# Lecture Notes: Designing an Antibody Fv Against a Cellulose Synthase Sequence

The target is cellulose synthase from *Rhodoferax koreense*, and the sequence used may be one domain of it: MQSLIQIFKLDEVKKGIAKKTGNPYEIHTAQAALIDENGQIDTVGVLDIPPALREKVQPGLYAGSFAMKTNFQSGRIESVLTGLVPHVVRAAPPAPSTPAAKA

The starting binder is an antibody Fv, with H: marking its heavy chain, L: its light chain, and residues numbered sequentially along each: VH: QVQLQESGPGLVKPSETLSLTCAVSGHSFGSGDYWGWIRQPPGRGLEWIGSILLSGSTYTNPSLKSRATISVDTSKNQFSLKLNSVTAADTAVYYCARDHIYLLAFTYWGQGTLVTVSS VL: DIQLTQSPSFLSASVGDRVTIICRASQGTDNAPAWYQQKPGKAPKLLIYAASIRKSGVPSRFSGSGSGTEFTLTISSLQPEDFATYYCQQLDNNHLTFGQGTKVEIK

Folding the sequences together gives this model.
């Protein structure tokens, strides 16, 4: 399952120690939008960044891949990000200007 | 539903100007939209001619930049192509199509119009 | 400017076959391509954009993948209505470029 994703910014990494196990943990998220096939923002929200993607993610436009996984705590089926392929936002050309006098 | 329809003369004489208009219905021009012209000579592949934004800014295929002019008329919901100094090599089916700044892909196409350059 | 080369330019396959079409860019970009299907006498139809995202209404047997300089379109089980020419397309220096096309015939 795939969607066009605009990542606006990476949130501050949240770190802690799990009280039950004593193991360290990190939570990586980004502020993002899903973009529909007409180029319009469909939804805006917080995107969980899995460990495999953390080192290469930065603000930009991506083709994002999702897999359906069962959340073991809630029992709910949810979409989990599995991949990001960069996709360049097309720059608008500069507005037409009066040509500078050529020599 | 967005619909695009090309119109213009189907026969143009060598050295004259090919002139086409694309009428857009079911959608108003948006700031992120790129409105494009693509051509296809009979039995051959697709060639992008150029695209225009609502602002009037254009991108044009470098091989055609000296001869091609694309314009937009927002009051008529239309955009147009002029190609100067045509030769038989300009004989093709001409398509108009809608692209978007985030998609980099033509999501809607007109049906195409054949323009023949012949004496 | 980049050049897009499709492989193969022509193929013949049977209904039910898995078909793979490759699009290679002459130099690497961060752009992800689009894929189009065109039947004789008809306008091209967008299948895939951003390398892998299927347009709504496109059958799930069509998939796209790849990055960098090599991208693929796969038809997992070829159907009689898939007889067409397929084009990849990519952005290069604000210039859109199409591959030369791959004609698929069904035996």
């Amino acid at each position: 399952m795939q969607s066009l994703i605009q990542i606006f910014k990476l949130d501050e990494v949240k770190k802690g120690i799990a009280k039950k196990t004593g193991n360290p943990y990190e939570i990586h998220t980004a502020q993002a939008a899903l973009i529909d096939e007409n180029g319009q923002i469909d939804t805006v929200g917080v995107l969980d960044i899995p460990p495999a993607l953390r080192e290469k993610v930065q603000p930009g436009l991506y083709a994002g891949s999702f897999a359906m996984k069962t959340n073991f705590q809630s029992g709910r089926i949810e979409s989990v990000l599995t991949g990001l392929v960069p996709h360049v936002v097309r720059a608008a050309p500069p507005a037409p200007s009066t040509p500078a006098a050529k020599a | 539903q967005v619909q695009l329809q090309e119109s213009g003369p189907g026969l143009v004489k060598p050295s004259e100007t090919l002139s086409l208009t694309c009428a857009v219905s079911g959608h108003s021009f948006g700031s992120g939209d790129y409105w494009g012209w693509i051509r296809q000579p009979p039995g051959r592949g697709l060639e992008w001619i150029g695209s225009i934004l609502l602002s009037g800014s254009t991108y044009t295929n470098p091989s055609l930049k000296s001869r091609a002019t694309i314009s937009v008329d927002t009051s008529k919901n239309q955009f147009s192509l002029k190609l100067n100094s045509v030769t038989a090599a300009d004989t093709a089916v001409y398509y108009c199509a809608r692209d978007h700044i985030y998609l980099l892909a033509f999501t809607y196409w007109g049906q195409g119009t054949l323009v023949t350059v012949s004496s | 400017d980049i050049q897009l080369t499709q492989s193969p330019s022509f193929l013949s396959a049977s209904v039910g076959d898995r078909v793979t079409i490759i699009c290679r860019a002459s130099q690497g970009t961060d752009n992800a391509p689009a894929w189009y299907q065109q039947k004789p006498g008809k306008a091209p139809k967008l299948l895939i954009y951003a390398a892998s995202i299927r347009k709504s209404g496109v059958p799930s047997r069509f998939s796209g993948s790849g990055s960098g300089t090599e991208f693929t379109l796969t038809i997992s089980s070829l159907q009689p209505e898939d007889f067409a020419t397929y084009y990849c397309q990519q952005l290069d220096n604000n210039h859109l470029t199409f591959g030369q096309g791959t004609k698929v015939e069904i035996k």

Every structure and every binding outcome in these notes is a computer prediction, not a laboratory measurement.

## CDR-H2 and CDR-L3

Step 1 makes two replacements in the starting design, which serves as the first incumbent: H:p.Gly56Met in CDR-H2 and L:p.Leu91Trp in CDR-L3. Predicted scoring of the pair against the target places it level with the incumbent, which stays. H:Gly56 has no steady target contact, and neither does H:Met56. L:Leu91 rests against target Arg90, a contact that L:Trp91 gives up. Perhaps the leucine contributes little there, since losing it costs nothing visible in the prediction.

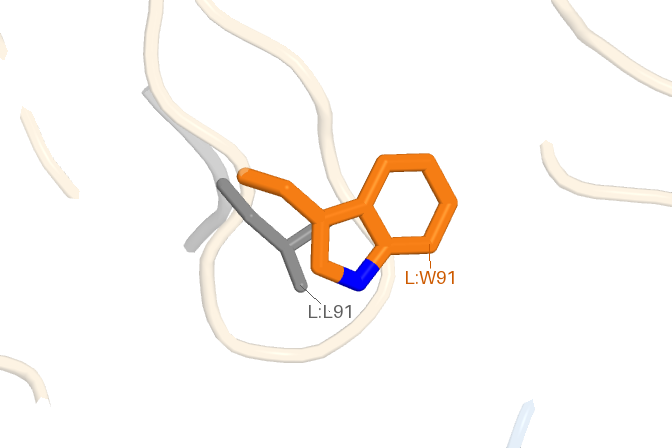
Close-up of L:p.Leu91Trp, with the old side chain gray, the new one orange and the target's residues blue; no target residue is close enough to be drawn. The close-ups each come from a single predicted structure, whose polar contacts are dashed; a bond that most other predictions lack is treated as absent in the text.

## The CDR-H3 Loop and Its Neighbors

Step 2 combines H:p.Ser57Met in CDR-H2 with H:p.His100Asn in CDR-H3. As a variant of the incumbent, the double replacement is predicted to be an equally effective binder of the target, so neither change is carried forward. H:Met57 sits against target Pro93, as H:Ser57 does, and H:Asn100 keeps the histidine's contact with target Gly39. Nearby, H:Leu103 loses its contacts with target Asn38 and Gly39. The likely reason for the tie is that both new side chains preserve the contacts of the old ones.

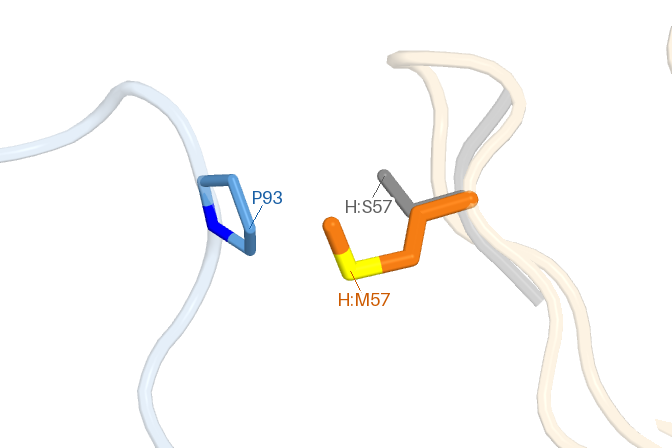
Close-up of H:p.Ser57Met, with target Pro93 drawn.

Step 3 changes two adjacent CDR-H3 residues, H:p.Tyr102Ser and H:p.Leu103Ala. Predicted binding to the target after this pair: reduced, and by a large margin; the incumbent stays. In the incumbent, H:Tyr102 lies against target Ile35, Leu61 and Val89, while H:Leu103 covers target Glu37, Asn38 and Gly39. The backbone of each also hydrogen-bonds to target His87. With serine and alanine, the model no longer places either residue reliably. A plausible inference is that two small side chains leave too little apolar surface to hold the loop in place.

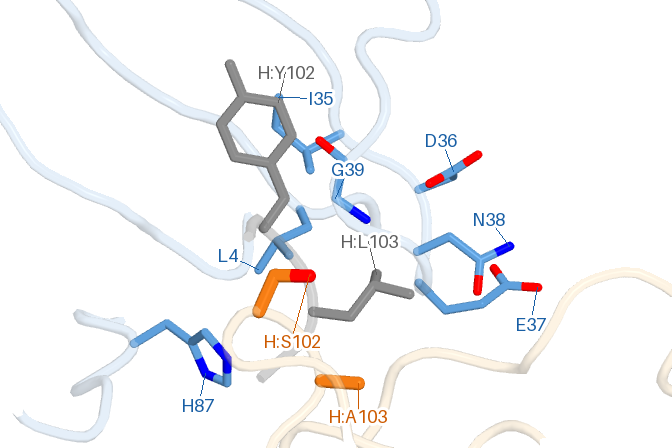
Close-up of H:p.Tyr102Ser and H:p.Leu103Ala, with target Leu4, Ile35, Asp36, Glu37, Asn38, Gly39 and His87 drawn.

Step 4 joins H:p.Leu103Phe in CDR-H3 to L:p.Asn94Thr in CDR-L3. The doubly replaced form of the binder is predicted to grip the target less tightly, and the incumbent stays. H:Leu103 starts with the contacts described in step 3, whereas L:Asn94 only brushes target Arg90 and Ala91. Neither new residue is placed with confidence. Phenylalanine is apolar like leucine but bulkier, so size may be the difficulty at H:103, although the threonine could share the blame.

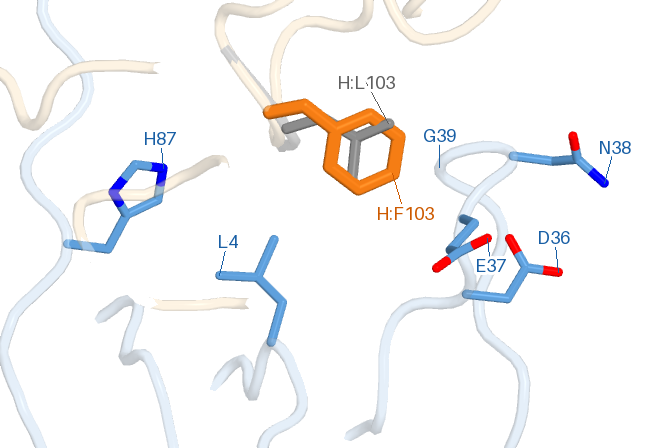
Close-up of H:p.Leu103Phe, with target Leu4, Asp36, Glu37, Asn38, Gly39 and His87 drawn.

## The Heavy-Chain Surface Around Target Arg90 and Pro93

Step 5 introduces H:p.Ser55Asp in CDR-H2 and H:p.Ile101Gln in CDR-H3. Predicted scoring of the pair against the target places it above the incumbent, and both replacements are carried forward. H:Ser55 has no steady contact, while H:Asp55 reaches target Pro93. H:Ile101 touches target Val89 and Arg90; H:Gln101 stays against Arg90 and adds a hydrogen bond between the two backbones. In exchange, H:Ser57 and H:Tyr59 lose their contacts with Pro93. Polar glutamine may simply suit the neighborhood of a charged arginine better than isoleucine does.

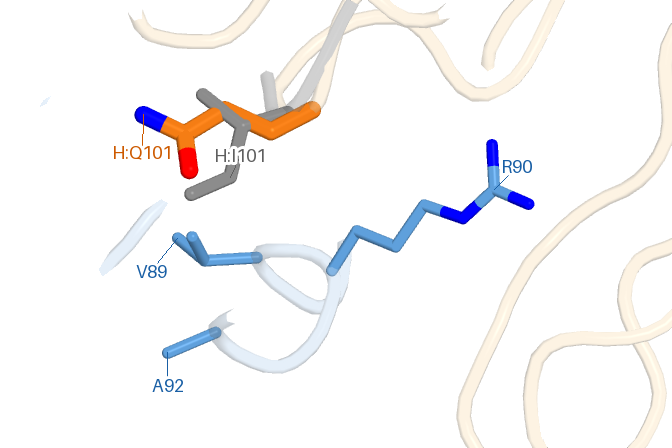
Close-up of H:p.Ile101Gln, with target Val89, Arg90 and Ala92 drawn.

Step 6 pairs H:p.Tyr34Phe in CDR-H1 with H:p.Tyr59Asp in CDR-H2. As a variant of the incumbent, this double replacement is predicted to be a stronger binder of the target, and it becomes the new incumbent. H:Tyr34 lies on target Arg90 and its side chain hydrogen-bonds to the backbone of target Ala91. H:Phe34 loses that bond but covers both Arg90 and Pro93. H:Tyr59, idle in this incumbent, becomes an aspartate that forms a salt bridge with Arg90 and touches Pro93. H:Leu53 and H:Ser57 also regain contacts, with Ala92 and Pro93 respectively. The new pairing of opposite charges probably helps, though the two changes are not tested apart.

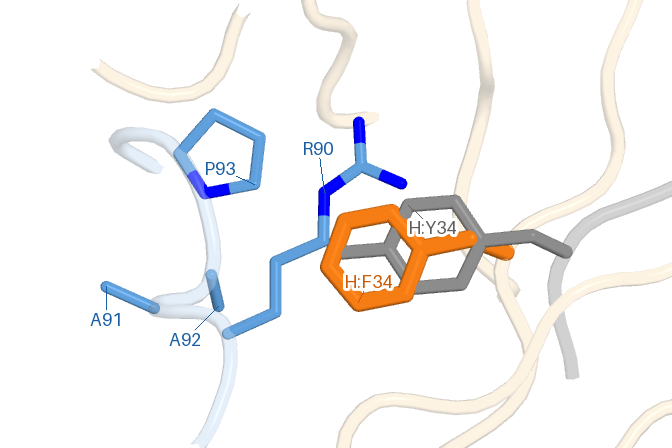
Close-up of H:p.Tyr34Phe, with target Arg90, Ala91, Ala92 and Pro93 drawn.

## The Edges: CDR-H3, CDR-L1 and CDR-L2

Step 7 makes H:p.Thr107Asn in CDR-H3 and L:p.Ala32Arg in CDR-L1. Predicted binding to the target after the two replacements: improved, and both are kept. H:Thr107 merely grazes target Glu37, but the side chain of H:Asn107 hydrogen-bonds to the Glu37 backbone and to target Asn38. L:Ala32 skims target His87, while L:Arg32 lies along target Val85. H:Arg98 loses its packing against Asn38. The longer side chains may gain by reaching target surface that the shorter ones miss.

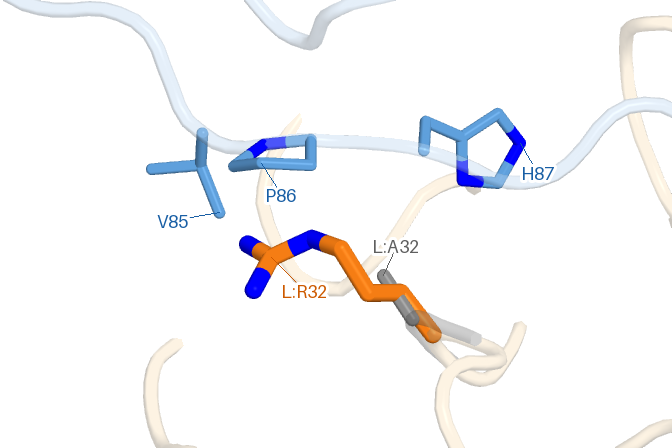
Close-up of L:p.Ala32Arg, with target Val85, Pro86 and His87 drawn.

Step 8 is a triple: H:p.Leu53Thr and H:p.Ser57Gly in CDR-H2, with L:p.Lys55Met in CDR-L2. The triply replaced form of the binder is predicted to grip the target more tightly, and all three changes are carried forward. H:Leu53 sits on target Ala92 and Pro93, and H:Ser57 on Pro93; their successors have only glancing contact there. L:Met55 settles against target Glu37, which L:Lys55 hardly meets, and H:Phe34 gains Ala92. One possibility is that the trimmed CDR-H2 side chains leave more room for the phenylalanine.

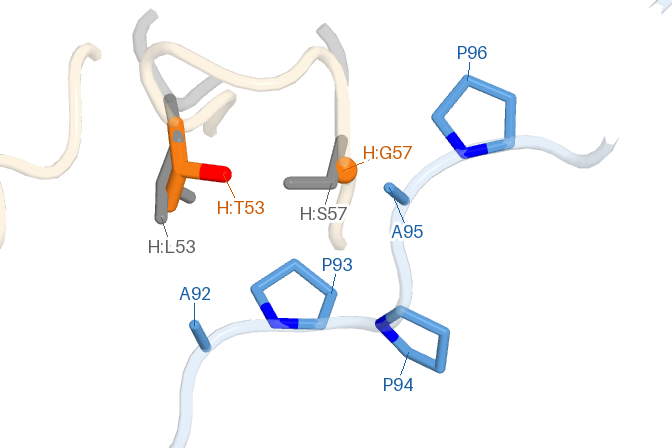
Close-up of H:p.Ser57Gly and H:p.Leu53Thr, with target Ala92, Pro93, Pro94, Ala95 and Pro96 drawn.

## CDR-H3 and CDR-L3 Together

Step 9 tries H:p.Tyr102Met in CDR-H3 with L:p.Asn94Glu in CDR-L3. Predicted scoring of the pair against the target places it level with the incumbent, which stays. H:Met102 keeps the tyrosine's contacts with target Ile35, Leu61 and Val89 and its backbone hydrogen bond to His87, and adds Gly39. The backbone of L:Glu94 bonds to target Arg90. Against this, H:Phe34 loses Ala92 and L:Asn31 loses target Val88. Methionine is probably large and apolar enough to stand in for tyrosine here.

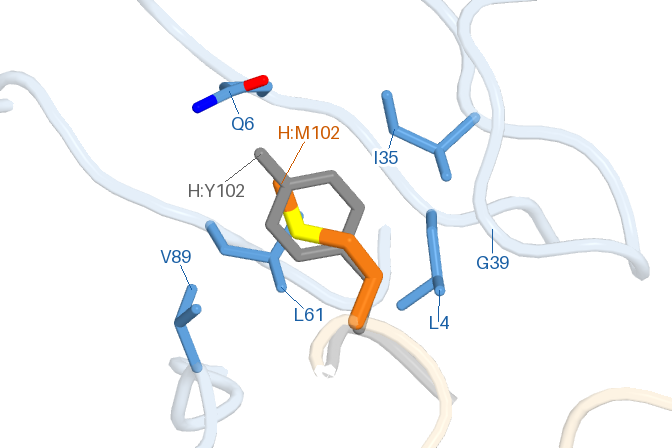
Close-up of H:p.Tyr102Met, with target Leu4, Gln6, Ile35, Gly39, Leu61 and Val89 drawn.

## The Light-Chain Surface and CDR-H2

Step 10 combines H:p.Ser51Tyr in CDR-H2, L:p.Tyr49Phe in the framework and L:p.Ile53Val in CDR-L2. As a variant of the incumbent, the triple is predicted to be a much weaker binder of the target, and none of it is kept. H:Tyr51 now covers target Arg90 and Pro93, but H:Asp59 loses both its salt bridge with Arg90 and its contact with Pro93. L:Phe49 keeps target Leu4 and loses Glu37. L:Val53 holds Gln2 and Ser3 but drops Leu4 and Ala63, perhaps because valine is shorter than isoleucine. L:Asn94 gains hydrogen bonds to Arg90, evidently without making up the loss.

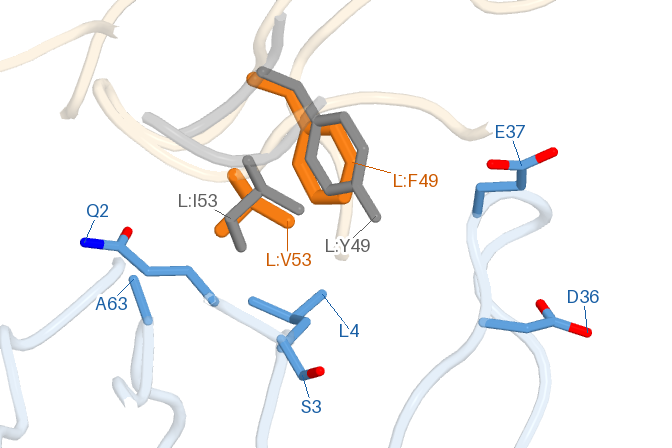
Close-up of L:p.Ile53Val and L:p.Tyr49Phe, with target Gln2, Ser3, Leu4, Asp36, Glu37 and Ala63 drawn.

Step 11 makes L:p.Asp30Asn in CDR-L1 and L:p.Leu91Asp in CDR-L3. Predicted binding to the target after the pair: unchanged, so the incumbent stays. L:Asn30 grazes target Pro86 and Val88 just as L:Asp30 does. L:Leu91 leans on target Arg90, and L:Asp91 forms a salt bridge with it, but H:Asp59 loses its own. L:Asn94 gains contact with Arg90 and a side-chain hydrogen bond to the Ala91 backbone. The tie may reflect one acidic partner for the arginine being exchanged for another.

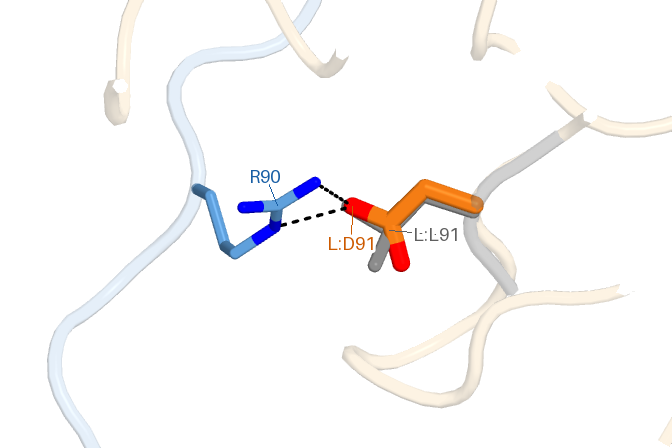
Close-up of L:p.Leu91Asp, with target Arg90 drawn.

Step 12 pairs H:p.Gly56Val in CDR-H2 with L:p.Tyr49Phe in the framework. This form of the binder is predicted to grip the target far less tightly, and the incumbent stays. H:Val56 brushes target Pro96 no more firmly than H:Gly56 does. L:Tyr49 rests on target Leu4 and Glu37, whereas L:Phe49 has only slight contact with either. Phenylalanine lacks only tyrosine's hydroxyl, so that polar group may matter here, but the valine is not ruled out as a cause.

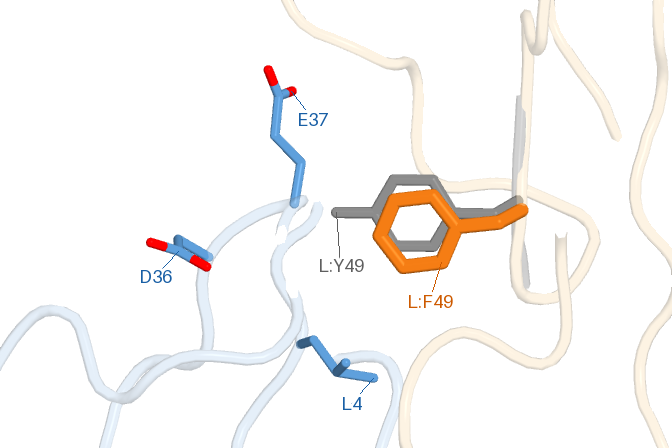
Close-up of L:p.Tyr49Phe, with target Leu4, Asp36 and Glu37 drawn.

Step 13 joins H:p.Thr58Asn in CDR-H2 to L:p.Tyr49Asp in the framework. Predicted scoring of the pair against the target places it far below the incumbent, which stays. H:Asn58 skims target Pro93 much as H:Thr58 does. L:Asp49 retains only a trace of contact with Leu4 and none with Glu37, and L:Ser56 loses its side-chain hydrogen bond to Glu37. Aspartate has no aromatic ring and brings a negative charge toward a negative glutamate, a likely mismatch.

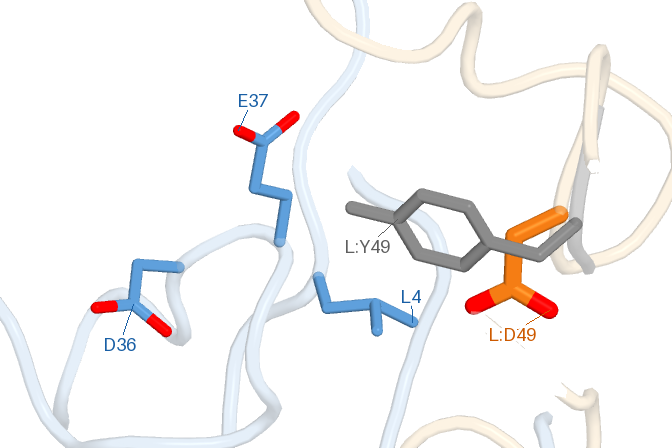
Close-up of L:p.Tyr49Asp, with target Leu4, Asp36 and Glu37 drawn.

## CDR-L2 Beside Target His87, with CDR-H2 and CDR-H3

Step 14 makes H:p.Gly57Trp in CDR-H2 and L:p.Ala50Asn in CDR-L2. As a variant of the incumbent, the pair is predicted to be a much weaker binder of the target, and it is dropped. H:Trp57 does cover target Ala92 and Pro93, but H:Phe34 loses those same two residues and H:Asp59 loses its salt bridge with Arg90. L:Asn50 keeps the alanine's contact with target His87 and adds a hydrogen bond; L:Asp30 gains Val88. The bulky tryptophan may be crowding out its neighbors.

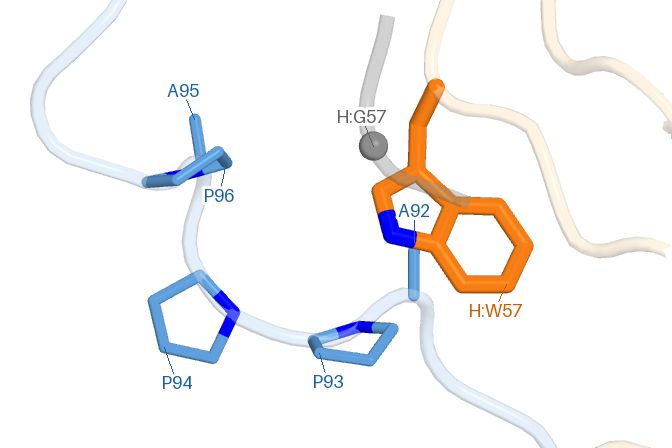
Close-up of H:p.Gly57Trp, with target Ala92, Pro93, Pro94, Ala95 and Pro96 drawn.

Step 15 combines H:p.Asn107Arg in CDR-H3 with L:p.Ala50Gln in CDR-L2. Predicted binding to the target after the two replacements: reduced, by a large margin, so the incumbent stays. H:Arg107 keeps the asparagine's hydrogen bonds to target Glu37 and Asn38 and adds a salt bridge with Glu37. L:Gln50 keeps target His87 and gains a hydrogen bond to it. L:Asn31 loses Val88 and L:Tyr49 loses Leu4, while H:Tyr102 gains Gly39 and L:Asp30 gains Val88. These contacts do not explain so large a drop.

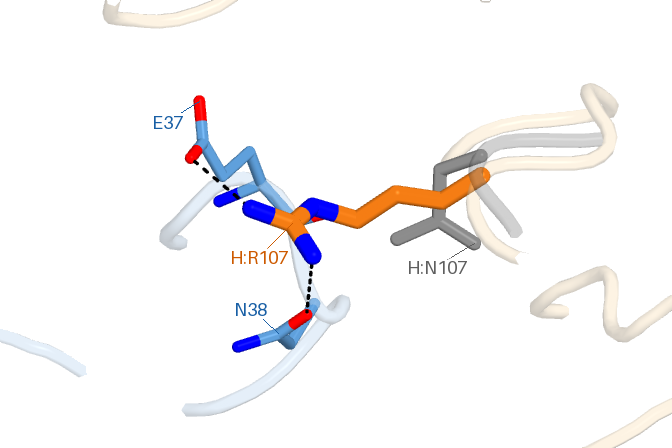
Close-up of H:p.Asn107Arg, with target Glu37 and Asn38 drawn.

Step 16 pairs H:p.Asp99Ser in CDR-H3 with L:p.Ala50Gly in CDR-L2. This form of the binder is predicted to grip the target far less tightly, and the incumbent stays. H:Asp99 holds target Arg90 in a salt bridge; H:Ser99 has no steady contact. L:Gly50 scarcely meets His87, and H:Phe34 loses Ala92 and Pro93. L:Asn94 gains contact with Arg90 and a hydrogen bond to the Ala91 backbone. The loss of a negative charge opposite the arginine is a likely contributor.

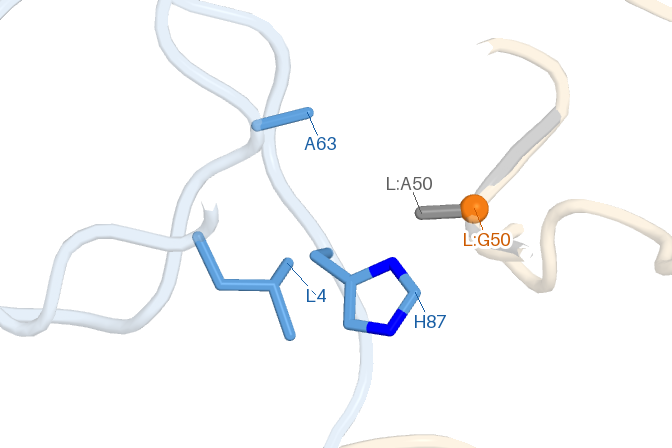
Close-up of L:p.Ala50Gly, with target Leu4, Ala63 and His87 drawn.

The best design overall is therefore the incumbent set in step 8, carrying the replacements of steps 5 to 8 and predicted to bind far better than the starting one: VH: QVQLQESGPGLVKPSETLSLTCAVSGHSFGSGDFWGWIRQPPGRGLEWIGSITLDGGTDTNPSLKSRATISVDTSKNQFSLKLNSVTAADTAVYYCARDHQYLLAFNYWGQGTLVTVSS VL: DIQLTQSPSFLSASVGDRVTIICRASQGTDNRPAWYQQKPGKAPKLLIYAASIRMSGVPSRFSGSGSGTEFTLTISSLQPEDFATYYCQQLDNNHLTFGQGTKVEIK

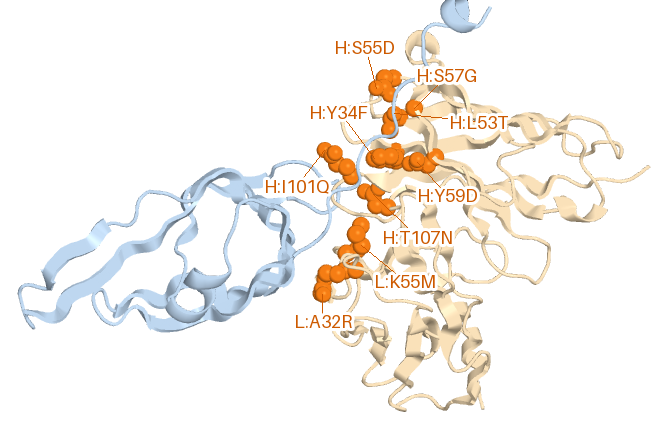
The whole final complex, with the target pale blue, the binder pale orange, and the side chains that differ from the start shown as orange spheres.

## What This Target Wants from a Binder

The predictions favor acidic side chains around target Arg90: H:Asp59 and H:Asp99 both form salt bridges with it in the final model. H:Phe34 adds an aromatic surface over Arg90, Ala92 and Pro93. Small residues at H:53 and H:57 belong to the best design, while tryptophan at H:57 appears in a much weaker pair.

In CDR-H3, the predictions favor a large, apolar-rich side chain at H:102, where tyrosine and methionine score alike, and leucine at H:103, where alanine and phenylalanine both appear in weaker pairs. Asparagine at H:107 suits target Glu37 and Asn38; arginine there makes more contacts, yet its pair fares far worse.

On the light chain, L:Tyr49 and L:Ala50 look best left alone. Every combination replacing either one scores far worse, though each has other changes alongside, so the evidence is suggestive only. L:Ile53 fills an apolar patch that valine covers less fully, again in a mixed test. L:91 seems tolerant, since leucine, tryptophan and aspartate give similar predictions in the pairs tried.

The broader caution is that added contacts do not guarantee a better prediction: a new hydrogen bond or salt bridge can arrive alongside a large predicted loss. What the predictions favor is a new contact that leaves its neighbors' contacts in place.